Interviewer: The target is acylphosphatase: MSPQRIYFLVHGTVQGVNFRYFTQKKATEGGVTGWVRNTDSGKVEGEAQGSPDAIKQFLKHIDQGPSHAKVVKLDKEERDVKDGESNFEVRS

The starting design is a 91-residue minibinder: NRRLERILRRIDRIYERAVEFLKENPEVVKPGELEEALEFLRERFPGQIEFAREYPEKPVMEELADILKEVARRFGMSEEDLRRFRRYVYQ

Structure prediction before any mutation:
Amino acid sequence: MSPQRIYFLVHGTVQGVNFRYFTQKKATEGGVTGWVRNTDSGKVEGEAQGSPDAIKQFLKHIDQGPSHAKVVKLDKEERDVKDGESNFEVRS
Amino acid sequence: NRRLERILRRIDRIYERAVEFLKENPEVVKPGELEEALEFLRERFPGQIEFAREYPEKPVMEELADILKEVARRFGMSEEDLRRFRRYVYQ
């Protein structure tokens, strides 16, 4: 199975509710690499790479979010696969 | 747990100073929005206490910093006033 990479953008009450650490934890547990950060517009964005099944499960977690979060919309976009990525990073 | 107690005291100090700054400098937020800004802080800080009990200190502190940034974004605080806010809170 070829890996898949997606860009995601999470709308809602998603900053200040531990979303990025939650995201990193779920990505790491699911074998997903990539990154996540807070945007200046109050959203959470990132990229996630892994098997199609791993990405599907990851997105289910992101759509649910951590406690105290309220996800109202999740935008997705395909991206080119990156070689050599081995972790899921929280960015500033 | 002595490490946890220190982290919780630090969270309490950050909360107390953030509230103090906004009350002493109400002009840094949009007119009429001081109470909403204070409520925003009040709604976010209990979650950080829960987070600190289960997670390392660094993610907790990063999230607290982002709460302050979100106050600025939501309630119209300028970049200069955000710098003043952060400086006061972390002293």
């Amino acid at each position: 199975m070829s890996p898949q990479r997606i860009y995601f953008l999470v709308h809602g009450t998603v900053q200040g509710v531990n979303f990025r650490y939650f995201t990193q934890k779920k990505a790491t547990e699911g074998g997903v690499t990539g990154w996540v950060r807070n945007t200046d517009s109050g959203k959470v964005e990132g990229e996630a790479q892994g098997s199609p099944d791993a990405i599907k499960q990851f997105l289910k977690h992101i759509d649910q979010g951590p406690s105290h979060a309220k996800v109202v919309k999740l935008d997705k976009e395909e991206r080119d696969v990156k070689d050599g990525e081995s972790n899921f990073e929280v960015r500033s | 747990n002595r490490r946890l107690e220190r982290i919780l005291r630090r969270i309490d100090r950050i909360y107390e100073r953030a509230v103090e700054f906004l009350k002493e400098n109400p002009e840094v937020v949009k007119p009429g929005e001081l109470e909403e800004a204070l409520e925003f802080l009040r709604e976010r800080f209990p979650g950080q206490i829960e987070f600190a009990r289960e997670y390392p200190e660094k993610p907790v502190m990063e999230e607290l910093a982002d709460i302050l940034k979100e106050v600025a974004r939501r309630f119209g605080m300028s970049e200069e006033d955000l710098r003043r806010f952060r400086r006061y809170v972390y002293q």

How does it sit on the target?

Designer: Every structure and effect here comes from computational prediction, not measurement. The binder's second and third helices meet a target loop running from Gln15 to Asn18. Binder Glu63 hydrogen-bonds to that loop's backbone and, along with Asp66, forms salt bridges to target Arg20. To one side, binder Phe51, Tyr55 and Pro59 gather around target Tyr21. Each step mutates the template, meaning the best binder design so far.

Interviewer: The first step is Glu62Arg, in helix 3, where the glutamate has no steady target contact. How does it stack up against the template?

Designer: Behind it in predicted binding, with no reliable placement on the target. Reversing a charge beside the acids that face target Arg20 may make that patch less welcoming to it.

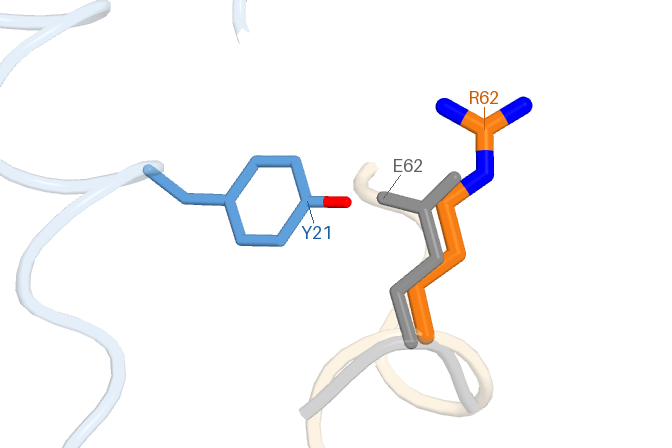
Glu62Arg near target Tyr21, with the old side chain gray, the new one orange and the target blue. These views use one predicted model apiece and draw its polar contacts as dashes; the text goes by what most predictions agree on, which may be fewer bonds.

Interviewer: Next is Arg44Met/Glu63Asp. Arg44 rests on target Gly16, while Glu63 holds the target's loop backbone and Arg20. Is this a stronger or weaker binder?

Designer: Weaker, by prediction. The pose is too uncertain to read contacts from, and this step alone cannot say whether one mutation or the pairing is responsible.

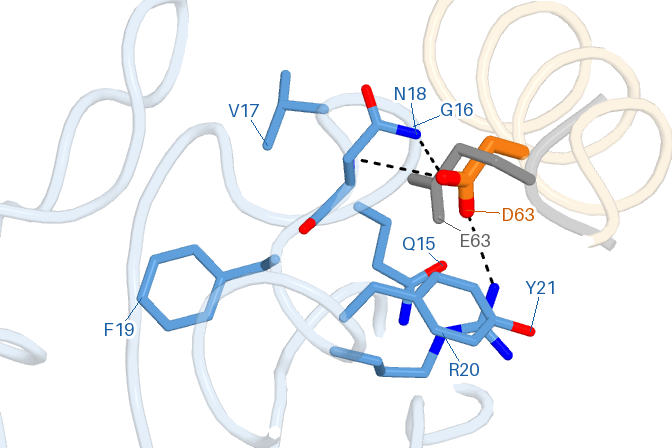
Glu63Asp beside target residues Gln15 through Tyr21.

Interviewer: Binder Ile67, in helix 3, also lies against target Gly16. Does Ile67Met favor or disfavor binding?

Designer: It is predicted to disfavor binding, and no dependable pose emerges. Glycine leaves the backbone exposed, and branched isoleucine may cover it more snugly than flexible methionine does.

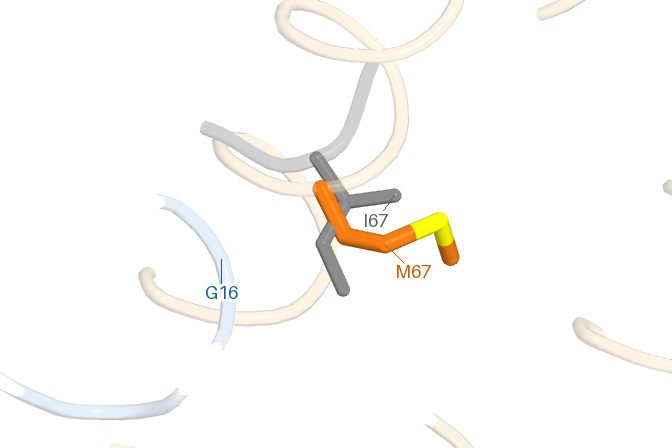
Ile67Met with target Gly16.

Interviewer: Glu63Tyr/Arg73His replaces the loop-binding glutamate and an arginine touching target Asp40 and Ser41. Where does it stand against the template?

Designer: Behind it in the prediction, without a settled binding position. Tyrosine plausibly cannot fit against the loop as a small carboxylate does, though Arg73His may share the blame.

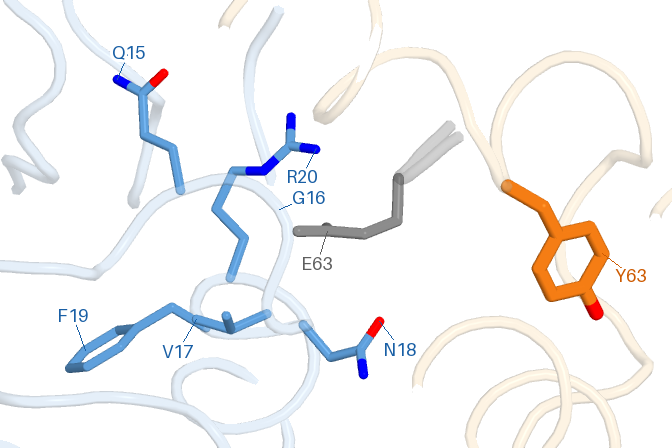
Glu63Tyr, laid onto the earlier design's pose, with target Gln15 through Arg20.

Interviewer: In Phe51Glu/Glu70His, the phenylalanine starts against target Asn18 and Tyr21, and the glutamate just grazes target Gln15 and Gly42. Stronger or weaker?

Designer: Weaker, as modelled, and the new contacts are unclear. Placing a charge where a ring covered target Tyr21 could be costly, but the two mutations aren't separated.

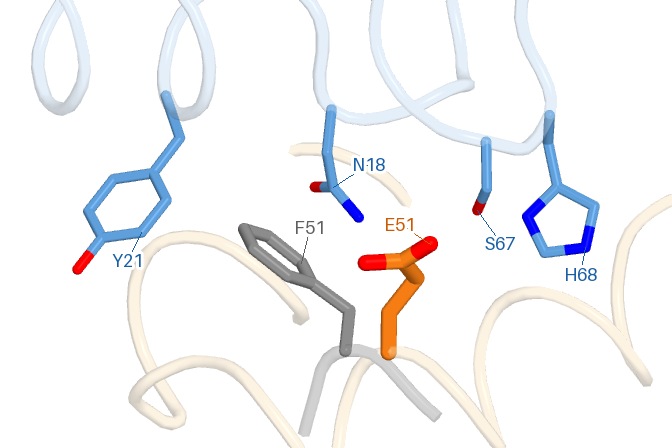
Phe51Glu among target Asn18, Tyr21, Ser67 and His68.

Interviewer: Arg73Tyr alone changes the helix 3 residue lying on target Asp40 and Ser41. Does that favor binding?

Designer: The prediction says it disfavors binding, and offers no trustworthy pose. A flexible, positive side chain probably suits this polar, acidic target loop better than a rigid ring.

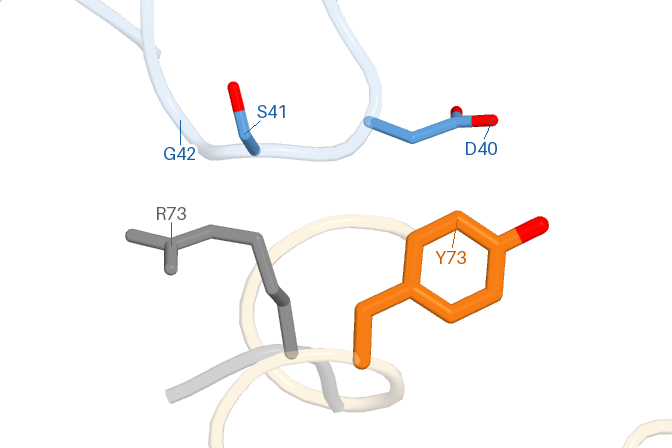
Arg73Tyr beside target Asp40, Ser41 and Gly42.

Interviewer: Now Arg44His/Glu63Asn/Lys69Asn. Arg44 touches target Gly16, Glu63 grips the target's loop and Arg20, and Lys69 has no regular partner. How does it compare?

Designer: It falls behind in predicted binding, so the starting design remains the template. Its placement is unresolved. Losing the charge at binder position 63 is a reasonable suspect, but only one of three.

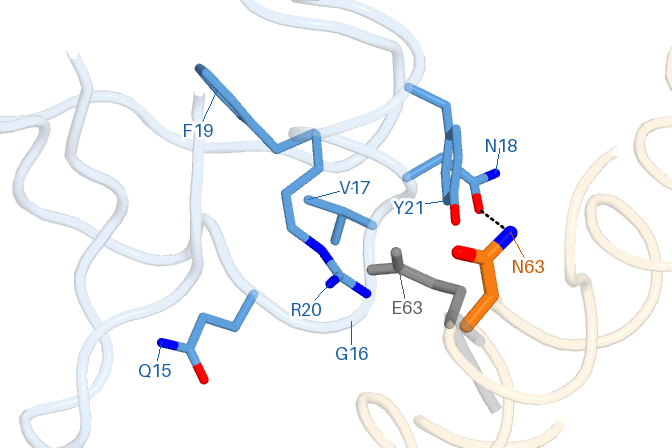
Glu63Asn with target Gln15 through Tyr21.

Interviewer: Phe51Met replaces the helix 2 ring that meets target Asn18 and Tyr21. Stronger or weaker?

Designer: Neither: predicted binding is about on par, and the template stays. Methionine covers the same residues, suggesting that nonpolar bulk is enough here. Binder Glu50, Glu54 and Glu62 gain polar contacts with target Ser67, Lys25 and Tyr21 respectively, while binder Gln48 loses its hydrogen bond to target Gly16.

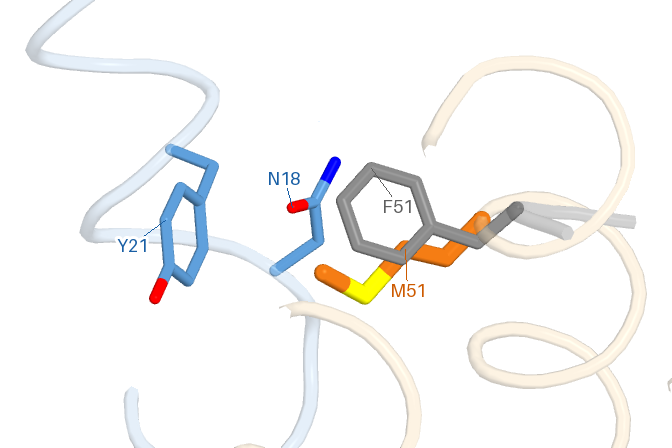
Phe51Met against target Asn18 and Tyr21.

Interviewer: Tyr55His/Glu63Asp changes a loop tyrosine resting on target Tyr21 and shortens the acid at the target's loop and Arg20. Does it favor or disfavor binding?

Designer: It favors predicted binding and becomes the template. His55 makes no steady contact. Asp63 keeps the salt bridge and the bonds to the backbone of target Val17 and Asn18, and adds one to the Asn18 side chain. Binder Glu62 now pairs with target Arg20, and binder Arg74 hydrogen-bonds to target Thr13. The shorter acid may reseat helix 3, but it lost ground alongside Arg44Met, so credit belongs to this pair together.

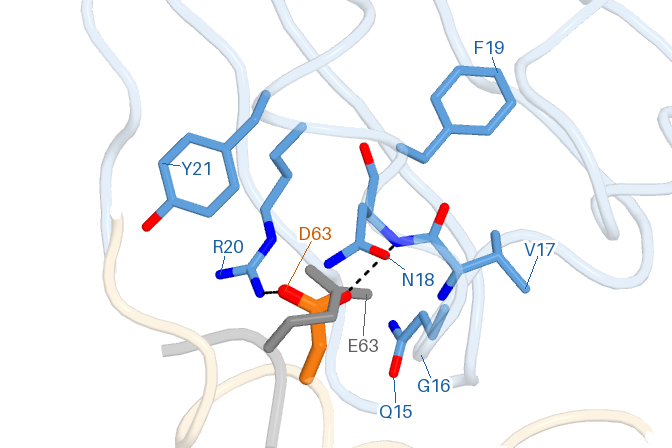
Glu63Asp along the target stretch from Gln15 to Tyr21.

Interviewer: Pro46Arg alters a helix 2 residue with no lasting target contact. How does it stack up against the new template?

Designer: Ahead of it in predicted binding, and it is carried forward. Arg46 has no steady partner on the target either, so contacts don't explain the gain. Proline disrupts helical hydrogen bonding, and removing it may steady this helix.

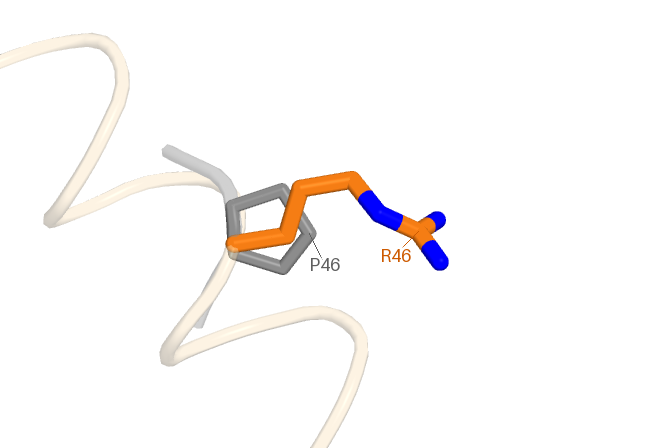
Pro46Arg, with no target residue close enough to draw.

Interviewer: Consider Gln48Leu/Asp63Glu/Arg74Ser. Gln48 hydrogen-bonds to target Gly16 and Asn18, Asp63 holds the target's loop and Arg20, and Arg74 now only brushes target Thr13. Stronger or weaker?

Designer: Far weaker, by prediction, with no convincing pose. Leucine's side chain cannot make glutamine's hydrogen bonds, the acid grows longer, and serine has little reach. Any of these could contribute.

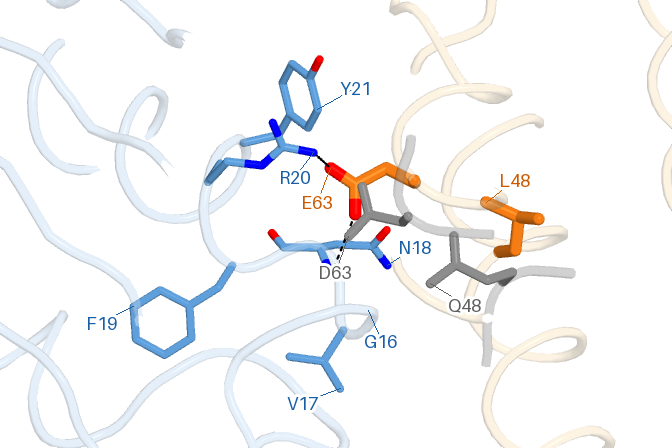
Asp63Glu and Gln48Leu with target Gly16 through Tyr21.

Interviewer: Now Arg44Met alone. In this template, the arginine skims target Thr13, Gly16, Val17 and His68. Does the mutation favor binding?

Designer: It strongly favors predicted binding and joins the template. Met44 settles against target Thr13, Gly16 and Val17, and binder Arg73 gains contact with target Ser41. An uncharged, flexible chain probably fits this small, partly nonpolar patch without the cost of burying a charge. Context seems to matter, since Met44 with Asp63 fared poorly before His55 and Arg46 were present.

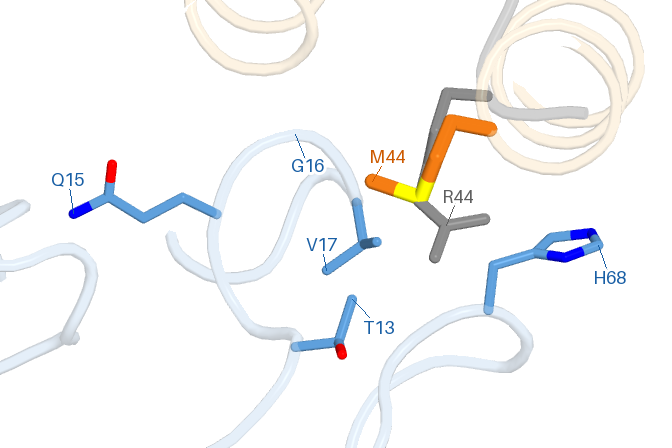
Arg44Met among target Thr13, Gln15, Gly16, Val17 and His68.

Interviewer: Ile67Val trims the side chain lying over target Gly16. How does it compare with the template?

Designer: Its computed binding falls behind. Val67 still touches that glycine, but binder Asp63 no longer does, and binder Glu62 stops resting against target Arg20. With methionine also unfavorable, both the size and shape of isoleucine appear to matter.

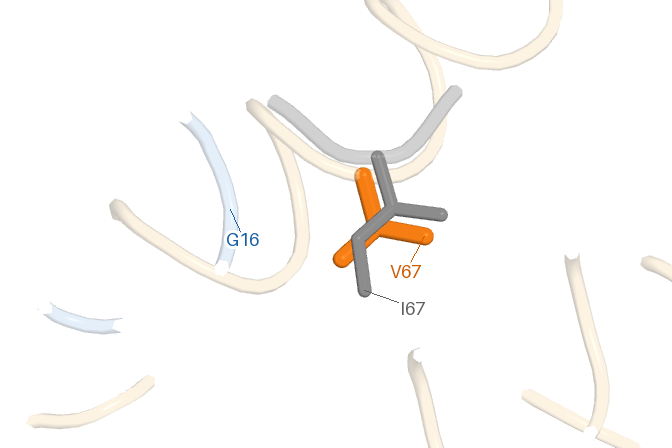
Ile67Val beside target Gly16.

Interviewer: Next is His55Leu/Asp66Tyr. His55 now leans on target Tyr21, while Asp66 touches target Gln15, pairs with target Arg20 and hydrogen-bonds to target Asn38. Stronger or weaker?

Designer: Neither; it is predicted to be roughly level and isn't kept. Leu55 meets target Asn18 and Tyr21, and Tyr66 lies against the aspartate's former partners. Nearby contacts shuffle, with binder Phe51 trading target Tyr21 for Val17 and His68. New packing may offset the lost polar bonds, or one mutation may mask the other.

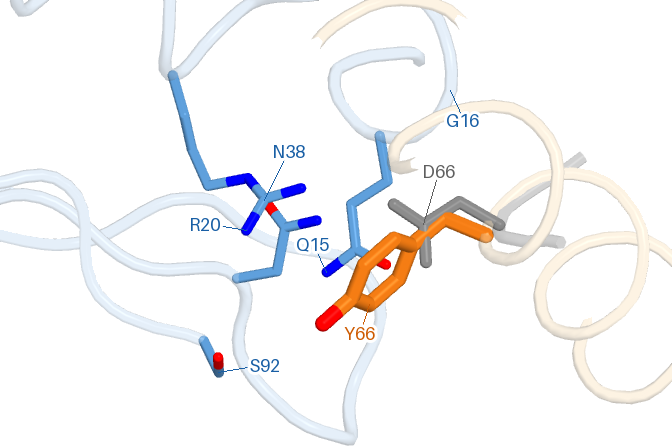
Asp66Tyr with target Gln15, Gly16, Arg20, Asn38 and Ser92.

Interviewer: Asp66Asn changes that same partner of target Gln15, Arg20 and Asn38. Does it favor or disfavor binding?

Designer: It heavily disfavors predicted binding, leaving no reliable pose. Asparagine is about the same size but neutral, so it presumably gives up the salt bridge without offering the broad surface that tyrosine does.

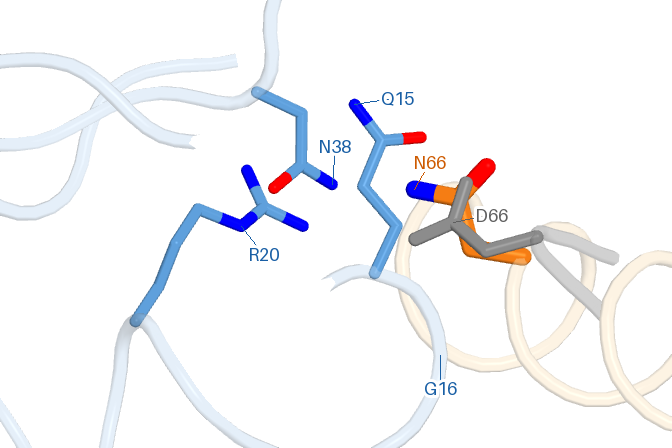
Asp66Asn near target Gln15, Gly16, Arg20 and Asn38.

Interviewer: Asp63Phe replaces the acid that bonds to the backbone of target Val17 and Asn18 and pairs with target Arg20. Where does it stand?

Designer: Far behind the template in predicted binding, with its position on the target uncertain. A phenyl ring cannot replace those hydrogen bonds and probably crowds the loop.

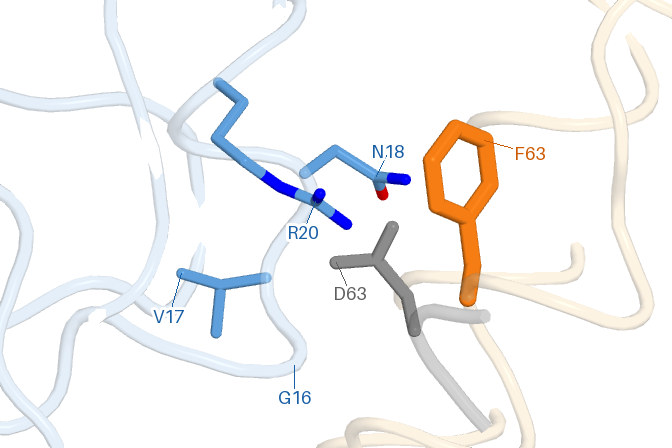
Asp63Phe with target Gly16, Val17, Asn18 and Arg20.

Interviewer: Ile7Gln/Glu24Arg/Met61Gly changes two residues in helix 1 and one in helix 3, none in steady contact with the target. Stronger or weaker?

Designer: Stronger, as modelled, and all three enter the template, though none gains a steady contact. In a binder loop, Glu57 now hydrogen-bonds to target Tyr21, and Lys58 to target Asn18. Binder Gln48 loses its bond to target Asn18, while target Arg20 loses binder Glu62's packing and Asp63's salt bridge. Gly61 might let the nearby binder loop shift, but no single mutation can be credited.

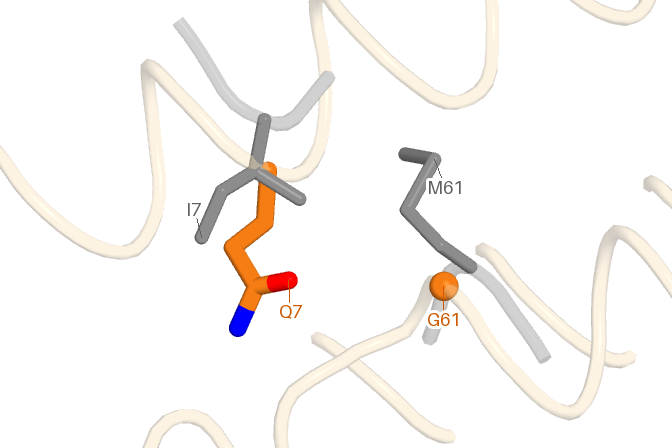
Ile7Gln and Met61Gly, with no target residue near enough to draw.

Interviewer: Glu70Asp shortens a helix 3 residue resting on target Gln15. Does that favor binding?

Designer: It is predicted to disfavor binding sharply, and is dropped. Asp70 only grazes target Thr13 and Gln15. Binder Glu57 and Lys58 lose their new hydrogen bonds, although binder Gln48 regains its own to target Asn18. Glutamate's extra reach may help keep the whole binder seated.

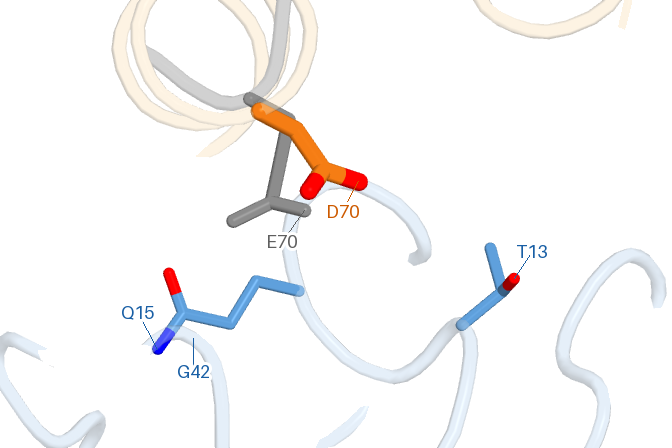
Glu70Asp near target Thr13, Gln15 and Gly42.

Interviewer: Which design comes out best overall?

Designer: The one carrying Ile7Gln/Glu24Arg/Arg44Met/Pro46Arg/Tyr55His/Met61Gly/Glu63Asp. Its predicted binding is far better than the starting design's, and its interface is modelled with confidence. Its sequence is: NRRLERQLRRIDRIYERAVEFLKRNPEVVKPGELEEALEFLREMFRGQIEFAREHPEKPVGEDLADILKEVARRFGMSEEDLRRFRRYVYQ

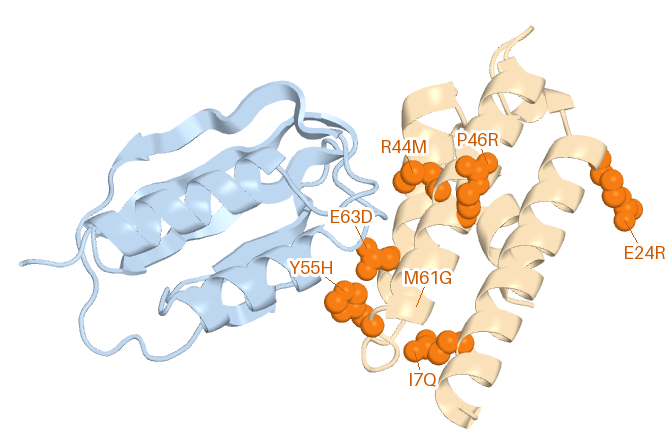
The whole final complex, with the target pale blue, the binder pale orange and side chains that differ from the start as orange spheres.

Interviewer: So what does this target want from a binder?

Designer: The predictions favor a close fit around the target's loop from Gln15 to Asn18. On the binder, that means a small acid at 63 and glutamine at 48 to bond with its backbone, methionine at 44 and isoleucine at 67 to cover target Gly16, and a full-length glutamate at 70 to reach target Gln15. Acids at binder positions 62 and 66 meet target Arg20, while phenylalanine or methionine at 51, helped by the following binder loop, covers target Tyr21.

They disfavor a positive charge at binder position 62, rings at 63 or 73, a neutral amide at 66, methionine or valine at 67, and a shorter acid at 70. They also reward some changes outside the contacts, such as replacing the proline in helix 2, and suggest judging each mutation in context, since Met44 and Asp63 come out ahead only with other changes present.